The starting design is a 64-residue minibinder that rests two helices and a C-terminal loop against its target, a fungal sulfhydryl oxidase.

Target sequence: MANEEQNEDVANTTGHERSEKLPTSVVLGKDGKPCRSCTSFAAWKAMSKNKTRHDAAAQDQGSSVTARSDCPPDVETLGRGTWTLLHSIAATYPEMPSKSQQSDMMSFVKLFSKLYPCWVCSKDFQSYLGKEPPRVQSRDEFGKWLCDAHNEVNRKLGKPQFDCLRWDERWRTGWKDGRCD

Starting design: QKFFKNHDGVEKLPFQERKKINDKLFKEYMRLQKDPNLSKEDKKQVAKELLDFQEKYLPVFFRS

In silico complex, binder last:
Amino acid sequence: MANEEQNEDVANTTGHERSEKLPTSVVLGKDGKPCRSCTSFAAWKAMSKNKTRHDAAAQDQGSSVTARSDCPPDVETLGRGTWTLLHSIAATYPEMPSKSQQSDMMSFVKLFSKLYPCWVCSKDFQSYLGKEPPRVQSRDEFGKWLCDAHNEVNRKLGKPQFDCLRWDERWRTGWKDGRCD
Amino acid sequence: QKFFKNHDGVEKLPFQERKKINDKLFKEYMRLQKDPNLSKEDKKQVAKELLDFQEKYLPVFFRS
Repeated sequence: MANEEQNEDVANTTGHERSEKLPTSVVLGKDGKPCRSCTSFAAWKAMSKNKTRHDAAAQDQGSSVTARSDCPPDVETLGRGTWTLLHSIAATYPEMPSKSQQSDMMSFVKLFSKLYPCWVCSKDFQSYLGKEPPRVQSRDEFGKWLCDAHNEVNRKLGKPQFDCLRWDERWRTGWKDGRCD
Repeated sequence: QKFFKNHDGVEKLPFQERKKINDKLFKEYMRLQKDPNLSKEDKKQVAKELLDFQEKYLPVFFRS
């Protein structure tokens, strides 16, 4: 935990409070080996650090807490990409979908939940689907349902709630002030 | 539970606290996996007990 100990003693600035004790958690795959796509990069990196002494000097003091874009994703990188994809799928979903389109969406969400490459995440999403089935009858209902699902994760992580009345601006049309244009 | 104690009440903790518990268990898991005196069967049991904890207490979908 070299970067954790060094960071802990510099609490005299706004960027130095207790950032070095970031919650980290290595998750095992079902084969009993660490699961990279289930684990934060900070935790993965900390697990790997006992291999060489010079990695602290090479990465020095500004060590990254996010996976590099040219490396396999960590759990947060995967999660961000997932929300981007799912909200984008919802934004292009028809306002008045056919029954076939509704059936396809329901099947997609269920299969996606089973195939997601973080088994603890997959288990939680499948549990959520049992409690809150997707509302696939229109874009507005599906977008709202997905926004509610996203806010459930925000609540579990202690993050701010998103105002779902603004889902269209965030994911389909862009903000009304034109900043997305 | 041969290696890790009962975790009653953990499901009521904030996720950040559950992660701290998992970190402690994972450190012990790593120590036990490297113990040359522990049988292969016991090492499998340690992994199973950690996986059981993670299955029960760490689910949060699509973390970001």

The binder's helices meet an extended stretch of the target from Ser25 to Gly32, and the second helix also reaches target Trp119. The binder's loop sets Phe61 and Phe62 among the target's helices, near Trp83 and Phe125. All structures and binding changes described here come from computation, with nothing measured in the lab. Each candidate is made from the best design so far, called the parent sequence.

Binder Gln54, in the second helix, hydrogen-bonds to the backbone of target Val26 and Leu28 and touches Val27 and Trp119. Is Gln54→Arg likely to strengthen binding?

Result: No, it is predicted to weaken binding greatly. The candidate cannot be placed on the target with confidence, so its contacts are unknown. A glutamine amide can both donate and accept hydrogen bonds along an exposed backbone, a pairing that the longer, charged arginine probably cannot reproduce. The edit is dropped.

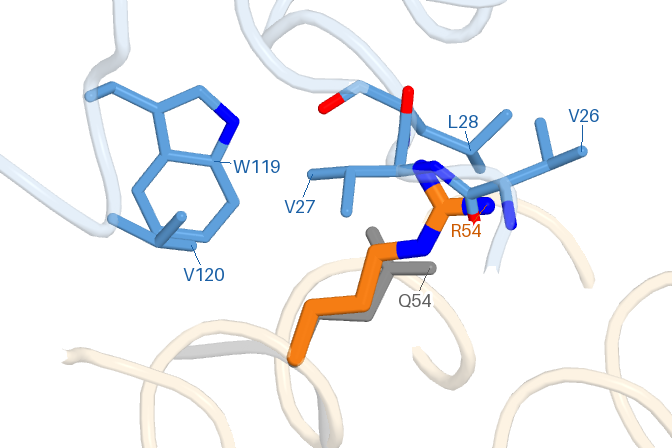
Gln54→Arg laid onto the parent's pose, with the old side chain gray, the new one orange, and target residues including Val26, Leu28 and Trp119 blue. In every panel, a dashed line is a polar contact in that particular model; the description keeps to bonds found in a majority of the models.

Ser64 ends the binder's loop, against target Gly79 and Arg80. With Ser64→Phe, is binding increased, decreased or unchanged?

Result: Essentially unchanged in the prediction. Phe64 keeps both neighbours, and its backbone hydrogen-bonds to target Trp83 and His150. Next door, however, binder Arg63 loses its contacts with target Ser40, Glu76 and Leu157, so gains and losses may cancel. The parent sequence stays.

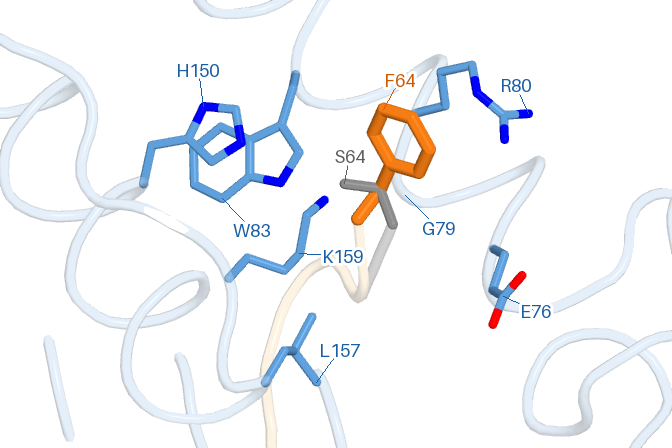
Ser64→Phe beside target Gly79, Arg80, Trp83 and His150.

Binder Leu50, in the second helix, leans on target Leu28, while Pro59 in the loop touches target Asp124. Would Leu50→Met + Pro59→Val make the binder better?

Result: Probably not; predicted binding looks unchanged. Met50 still meets Leu28, which binder Phe26 now touches too, and Val59 adds target Val120 to the Asp124 contact. These nonpolar replacements seem to do much the same work as the originals, and neither is kept.

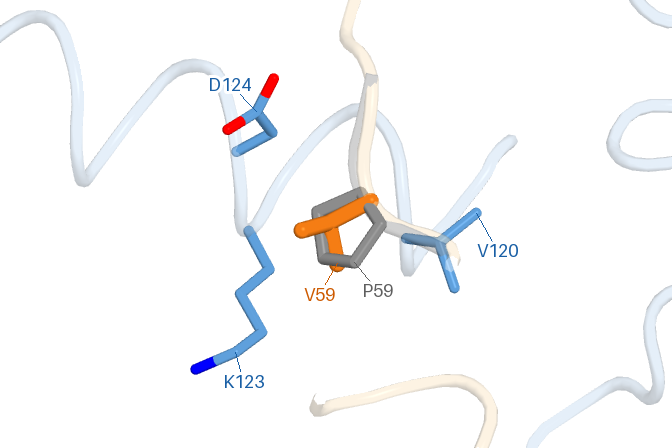
Pro59→Val with target Val120, Lys123 and Asp124.

Leu58, in the binder's loop, only grazes target Ser25 and Val27. Where does Leu58→Phe belong: stronger binder, weaker binder or no change?

Result: No change is predicted. The larger ring settles against both residues, and a few contacts appear elsewhere, but others go, including the hydrogen bond from binder Asn22 to target Ser25. Filling this space apparently trades one set of contacts for another. Leu58 remains.

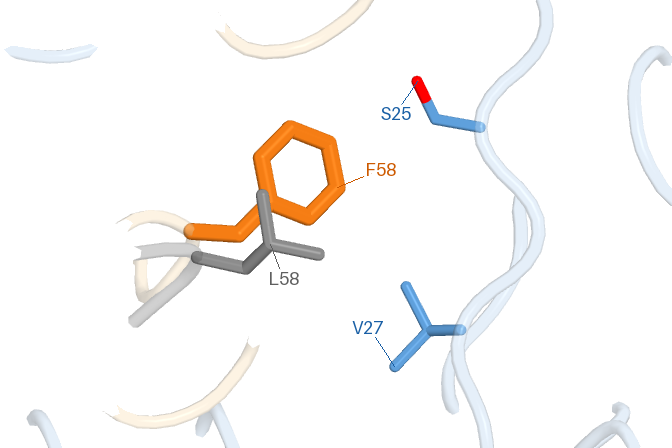
Leu58→Phe next to target Ser25 and Val27.

Binder Leu51, in the second helix, lies against target Leu28, Lys30 and Trp119. Tighter or looser binding after Leu51→Val?

Result: Neither, really, as modelled. The shorter valine holds on to Leu28 and Trp119 but no longer reaches Lys30, which suggests that leucine's contact there contributes little. The parent sequence stands.

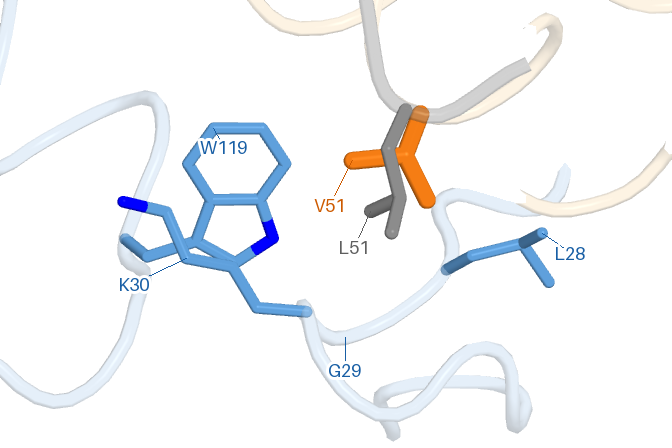
Leu51→Val among target Leu28, Gly29, Lys30 and Trp119.

Phe15, in the binder's first helix, touches target Leu157, and binder Gln54 bonds to the backbone of target Val26 and Leu28. Is Phe15→Tyr + Gln54→Ser likely to strengthen binding?

Result: No, the pair is expected to weaken it. Tyr15 retains the Leu157 contact, whereas Ser54 touches only target Trp119 and makes neither backbone bond. Serine is probably too short to span the gap, although the two edits are not tested separately. Both are discarded.

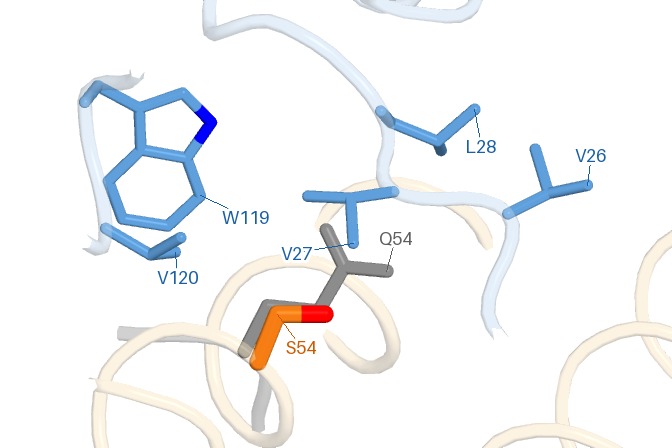
Gln54→Ser with target Val26, Val27, Leu28 and Trp119.

Binder Leu51 contacts target Leu28, Lys30 and Trp119. In the loop, binder Arg63 forms a salt bridge with target Glu76, hydrogen-bonds to Ser40 and rests on Val75 and Leu157. Does Leu51→Gln + Arg63→Phe leave binding increased, decreased or unchanged?

Result: Increased, by prediction, and this candidate becomes the parent sequence. Gln51 stays against Leu28 and Trp119 while adding hydrogen bonds to the backbone of target Gly29 and Lys30. Phe63 gives up the salt bridge and the Ser40 bond, lies on Val75, Glu76 and Leu157, and makes a main-chain hydrogen bond with target Arg80. An amide that pairs with exposed backbone is a plausible source of the gain, but this candidate alone cannot divide the credit.

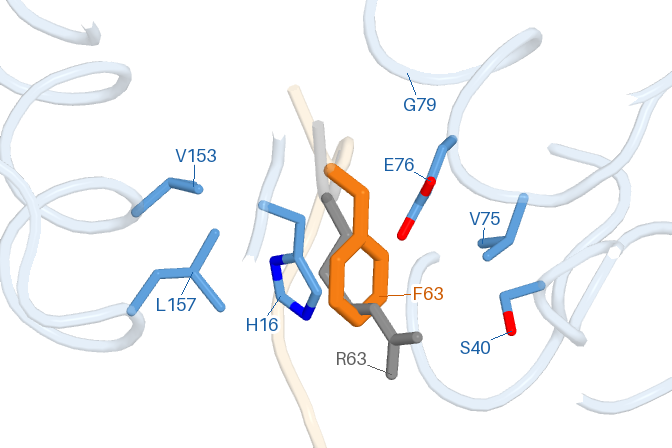
Arg63→Phe near target Ser40, Val75, Glu76 and Leu157.

Lys19, in the binder's first helix, sits against target Ser25. Would Lys19→Glu make the binder better?

Result: Probably, yes; computed binding improves, and the edit is carried forward. Glu19 hydrogen-bonds to Ser25 through its backbone, and binder Gln16 gains a bond to the backbone of target Leu157. No new salt bridge appears, so the charge reversal may help indirectly, by changing how the helix sits.

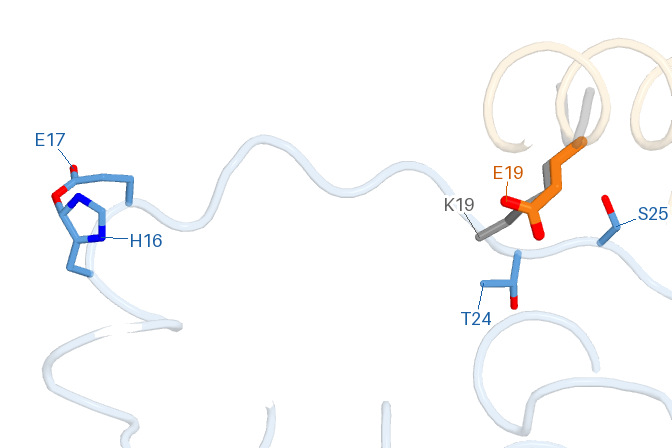
Lys19→Glu with target His16, Glu17, Thr24 and Ser25.

In the binder's loop, Phe61 is surrounded by target Trp83, Asp124, Phe125, Tyr128, Ala149 and Val153, while Phe63 covers target Val75, Glu76 and Leu157. Which bin fits Phe61→Leu + Phe63→Trp: stronger binder, weaker binder or no change?

Result: A weaker binder is predicted, so both phenylalanines stay. Leu61 loses touch with the aromatic Trp83 and Tyr128, and Trp63 keeps only Val75, without the main-chain bond to target Arg80. Leucine may underfill its pocket and tryptophan may fit its site poorly; either or both could be responsible.

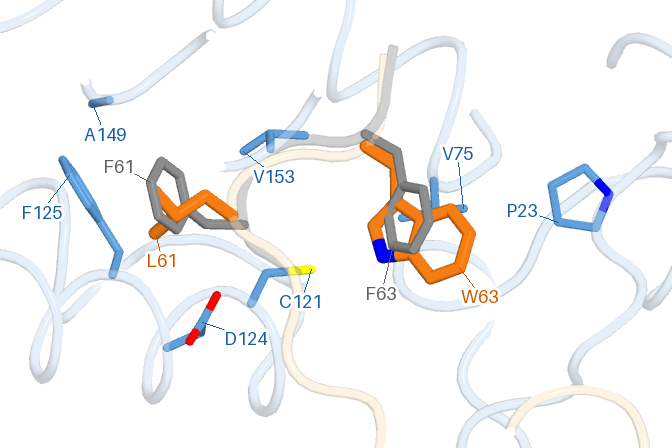
Phe61→Leu + Phe63→Trp with target Val75, Asp124, Phe125, Ala149 and Val153.

Binder Phe63 lies on target Val75, Glu76 and Leu157 and shares a main-chain bond with Arg80. Tighter or looser binding after Phe63→Arg, which restores the starting residue?

Result: Neither, really, in the prediction, and the parent sequence keeps Phe63. Arg63 recovers the Glu76 salt bridge and still touches Val75 and Leu157. Since the two residues serve about equally here, the earlier gain from Leu51→Gln + Arg63→Phe probably comes mainly from Gln51.

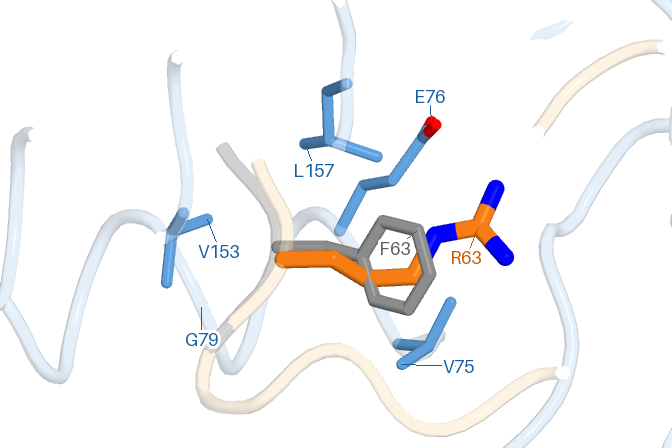
Phe63→Arg beside target Val75, Glu76 and Leu157.

Pro59, in the binder's loop, touches target Asp124, and its backbone hydrogen-bonds to Lys156. Is Pro59→Arg likely to strengthen binding?

Result: No, the computed effect is about neutral. Arg59 keeps those contacts and adds a salt bridge with Asp124, plus hydrogen bonds to target Ser127 and the Lys123 backbone. The cost of ordering a flexible side chain and stripping its water may offset these bonds, as may the loss of proline's rigidity. Pro59 is retained.

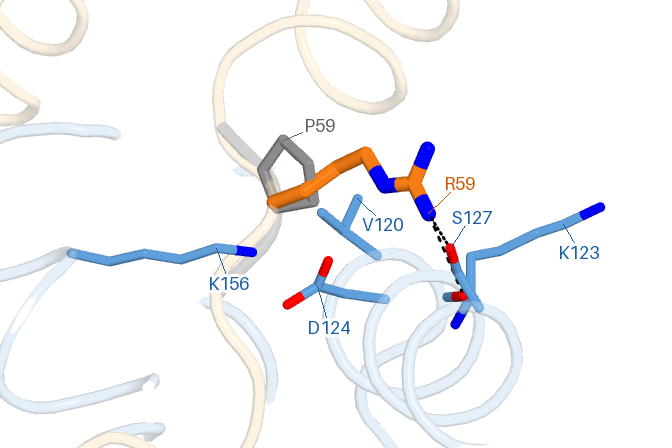
Pro59→Arg with target Lys123, Asp124, Ser127 and Lys156.

Ala47, in the binder's second helix, rests against target Gly32. After Ala47→Val, is binding increased, decreased or unchanged?

Result: Decreased, as modelled, and the edit is set aside. Val47 touches the same glycine, so the contacts do not explain the loss. The branched side chain may crowd a close approach, or simply suit the helix less well than alanine.

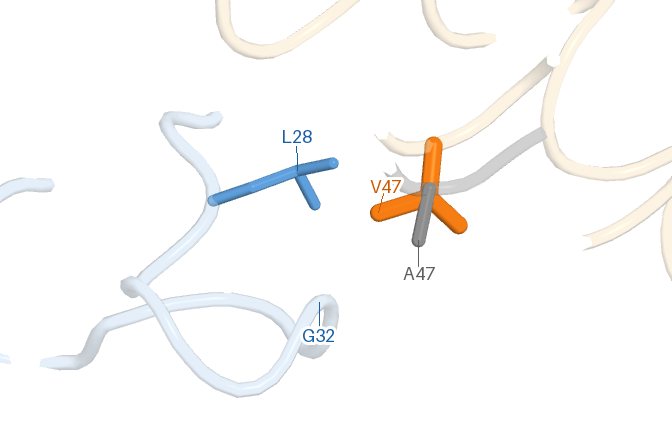
Ala47→Val near target Leu28 and Gly32.

Binder Asp23, in the first helix, makes only glancing contact with target Thr24 and Ser25. Would Asp23→Ala make the binder better?

Result: Probably not; expected binding is about the same. Ala23 just brushes Ser25, and binder Ser64 regains contact with target Arg80. The carboxylate appears dispensable, but the parent sequence is left as it is.

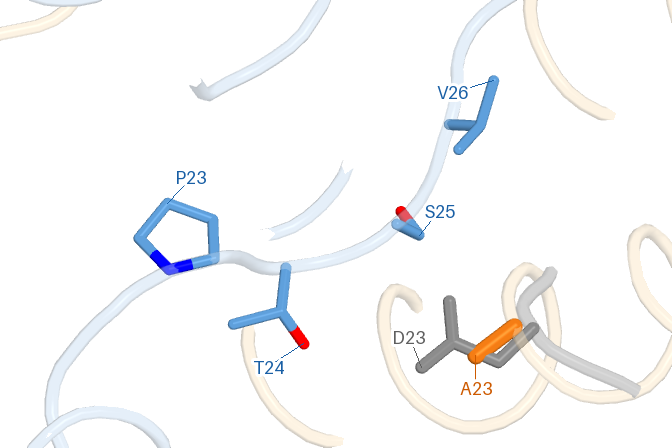
Asp23→Ala alongside target Pro23, Thr24, Ser25 and Val26.

Binder Asp23 thus still skims target Thr24 and Ser25, and binder Phe63 still covers target Val75, Glu76 and Leu157. How would you sort Asp23→Ala + Phe63→Lys: stronger binder, weaker binder or no change?

Result: A stronger binder, by prediction, and both edits enter the parent sequence. Ala23 now nestles against target Pro23 and Thr24. Lys63 lies along Val75 and Leu157 and forms a salt bridge with Glu76, a mixed site that suits a hydrocarbon chain with a charged tip. Asp23→Ala alone is neutral, which points to lysine or to the combination. The salt bridge is unlikely to be the whole reason, because Arg63 makes it too without a gain.

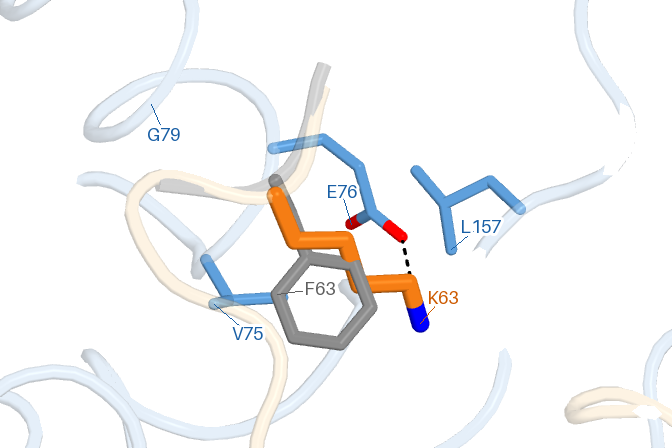
Phe63→Lys with target Val75, Glu76, Gly79 and Leu157.

Binder Gln51 touches target Leu28 and Trp119 and hydrogen-bonds to the backbone of Gly29 and Lys30. Tighter or looser binding after Gln51→Tyr?

Result: Looser, according to the prediction, so Gln51 stays. Tyr51 leans on Lys30 and Trp119 but loses Leu28 and both backbone bonds. Binder Phe26 and Ala47 also part from target Pro34 and Gly32, respectively, suggesting that the bulky ring displaces this stretch of the target as well as removing the amide's bonds.

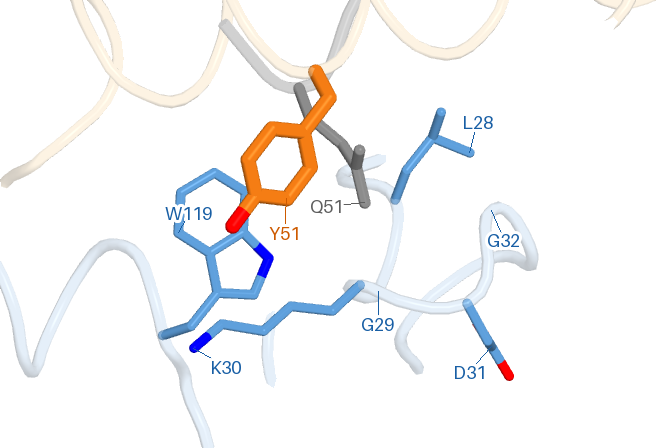
Gln51→Tyr among target Leu28, Gly29, Lys30, Gly32 and Trp119.

The best design overall carries Lys19→Glu + Asp23→Ala + Leu51→Gln + Arg63→Lys. It is predicted to bind far better than the starting design, and its interface is modelled with confidence.

Final design: QKFFKNHDGVEKLPFQEREKINAKLFKEYMRLQKDPNLSKEDKKQVAKELQDFQEKYLPVFFKS

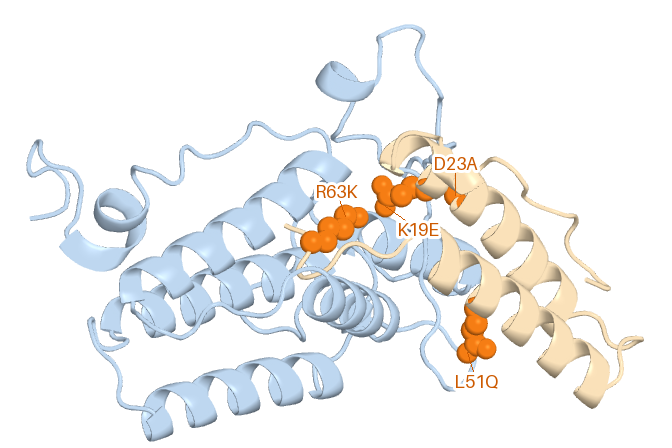
The whole final complex, with the target pale blue, the binder pale orange and the side chains that differ from the start as orange spheres.

Against this target, the predictions favor a binder that pairs with the exposed backbone from Val26 to Lys30. Glutamines at binder positions 51 and 54 do this, flanked by Phe26, Tyr29 and Leu50 against target Leu28 and by a small alanine at 47 against target Gly32. In the binder's loop, the aromatic Phe61 and Phe62 fill the largely hydrophobic site around target Trp83 and Phe125, though Phe62 is never varied and Phe61 is changed only in a pair. Glutamate is favored over lysine at binder position 19, and lysine at 63, facing target Glu76, does well together with alanine at 23.

The predictions argue against arginine at binder position 54, tyrosine at 51 and valine at 47. Less certainly, because the evidence comes from paired edits, they also disfavor serine at 54 and leucine at 61 with tryptophan at 63. Extra contacts from binder positions 58, 59 and 64 bring no predicted gain with the side chains tried.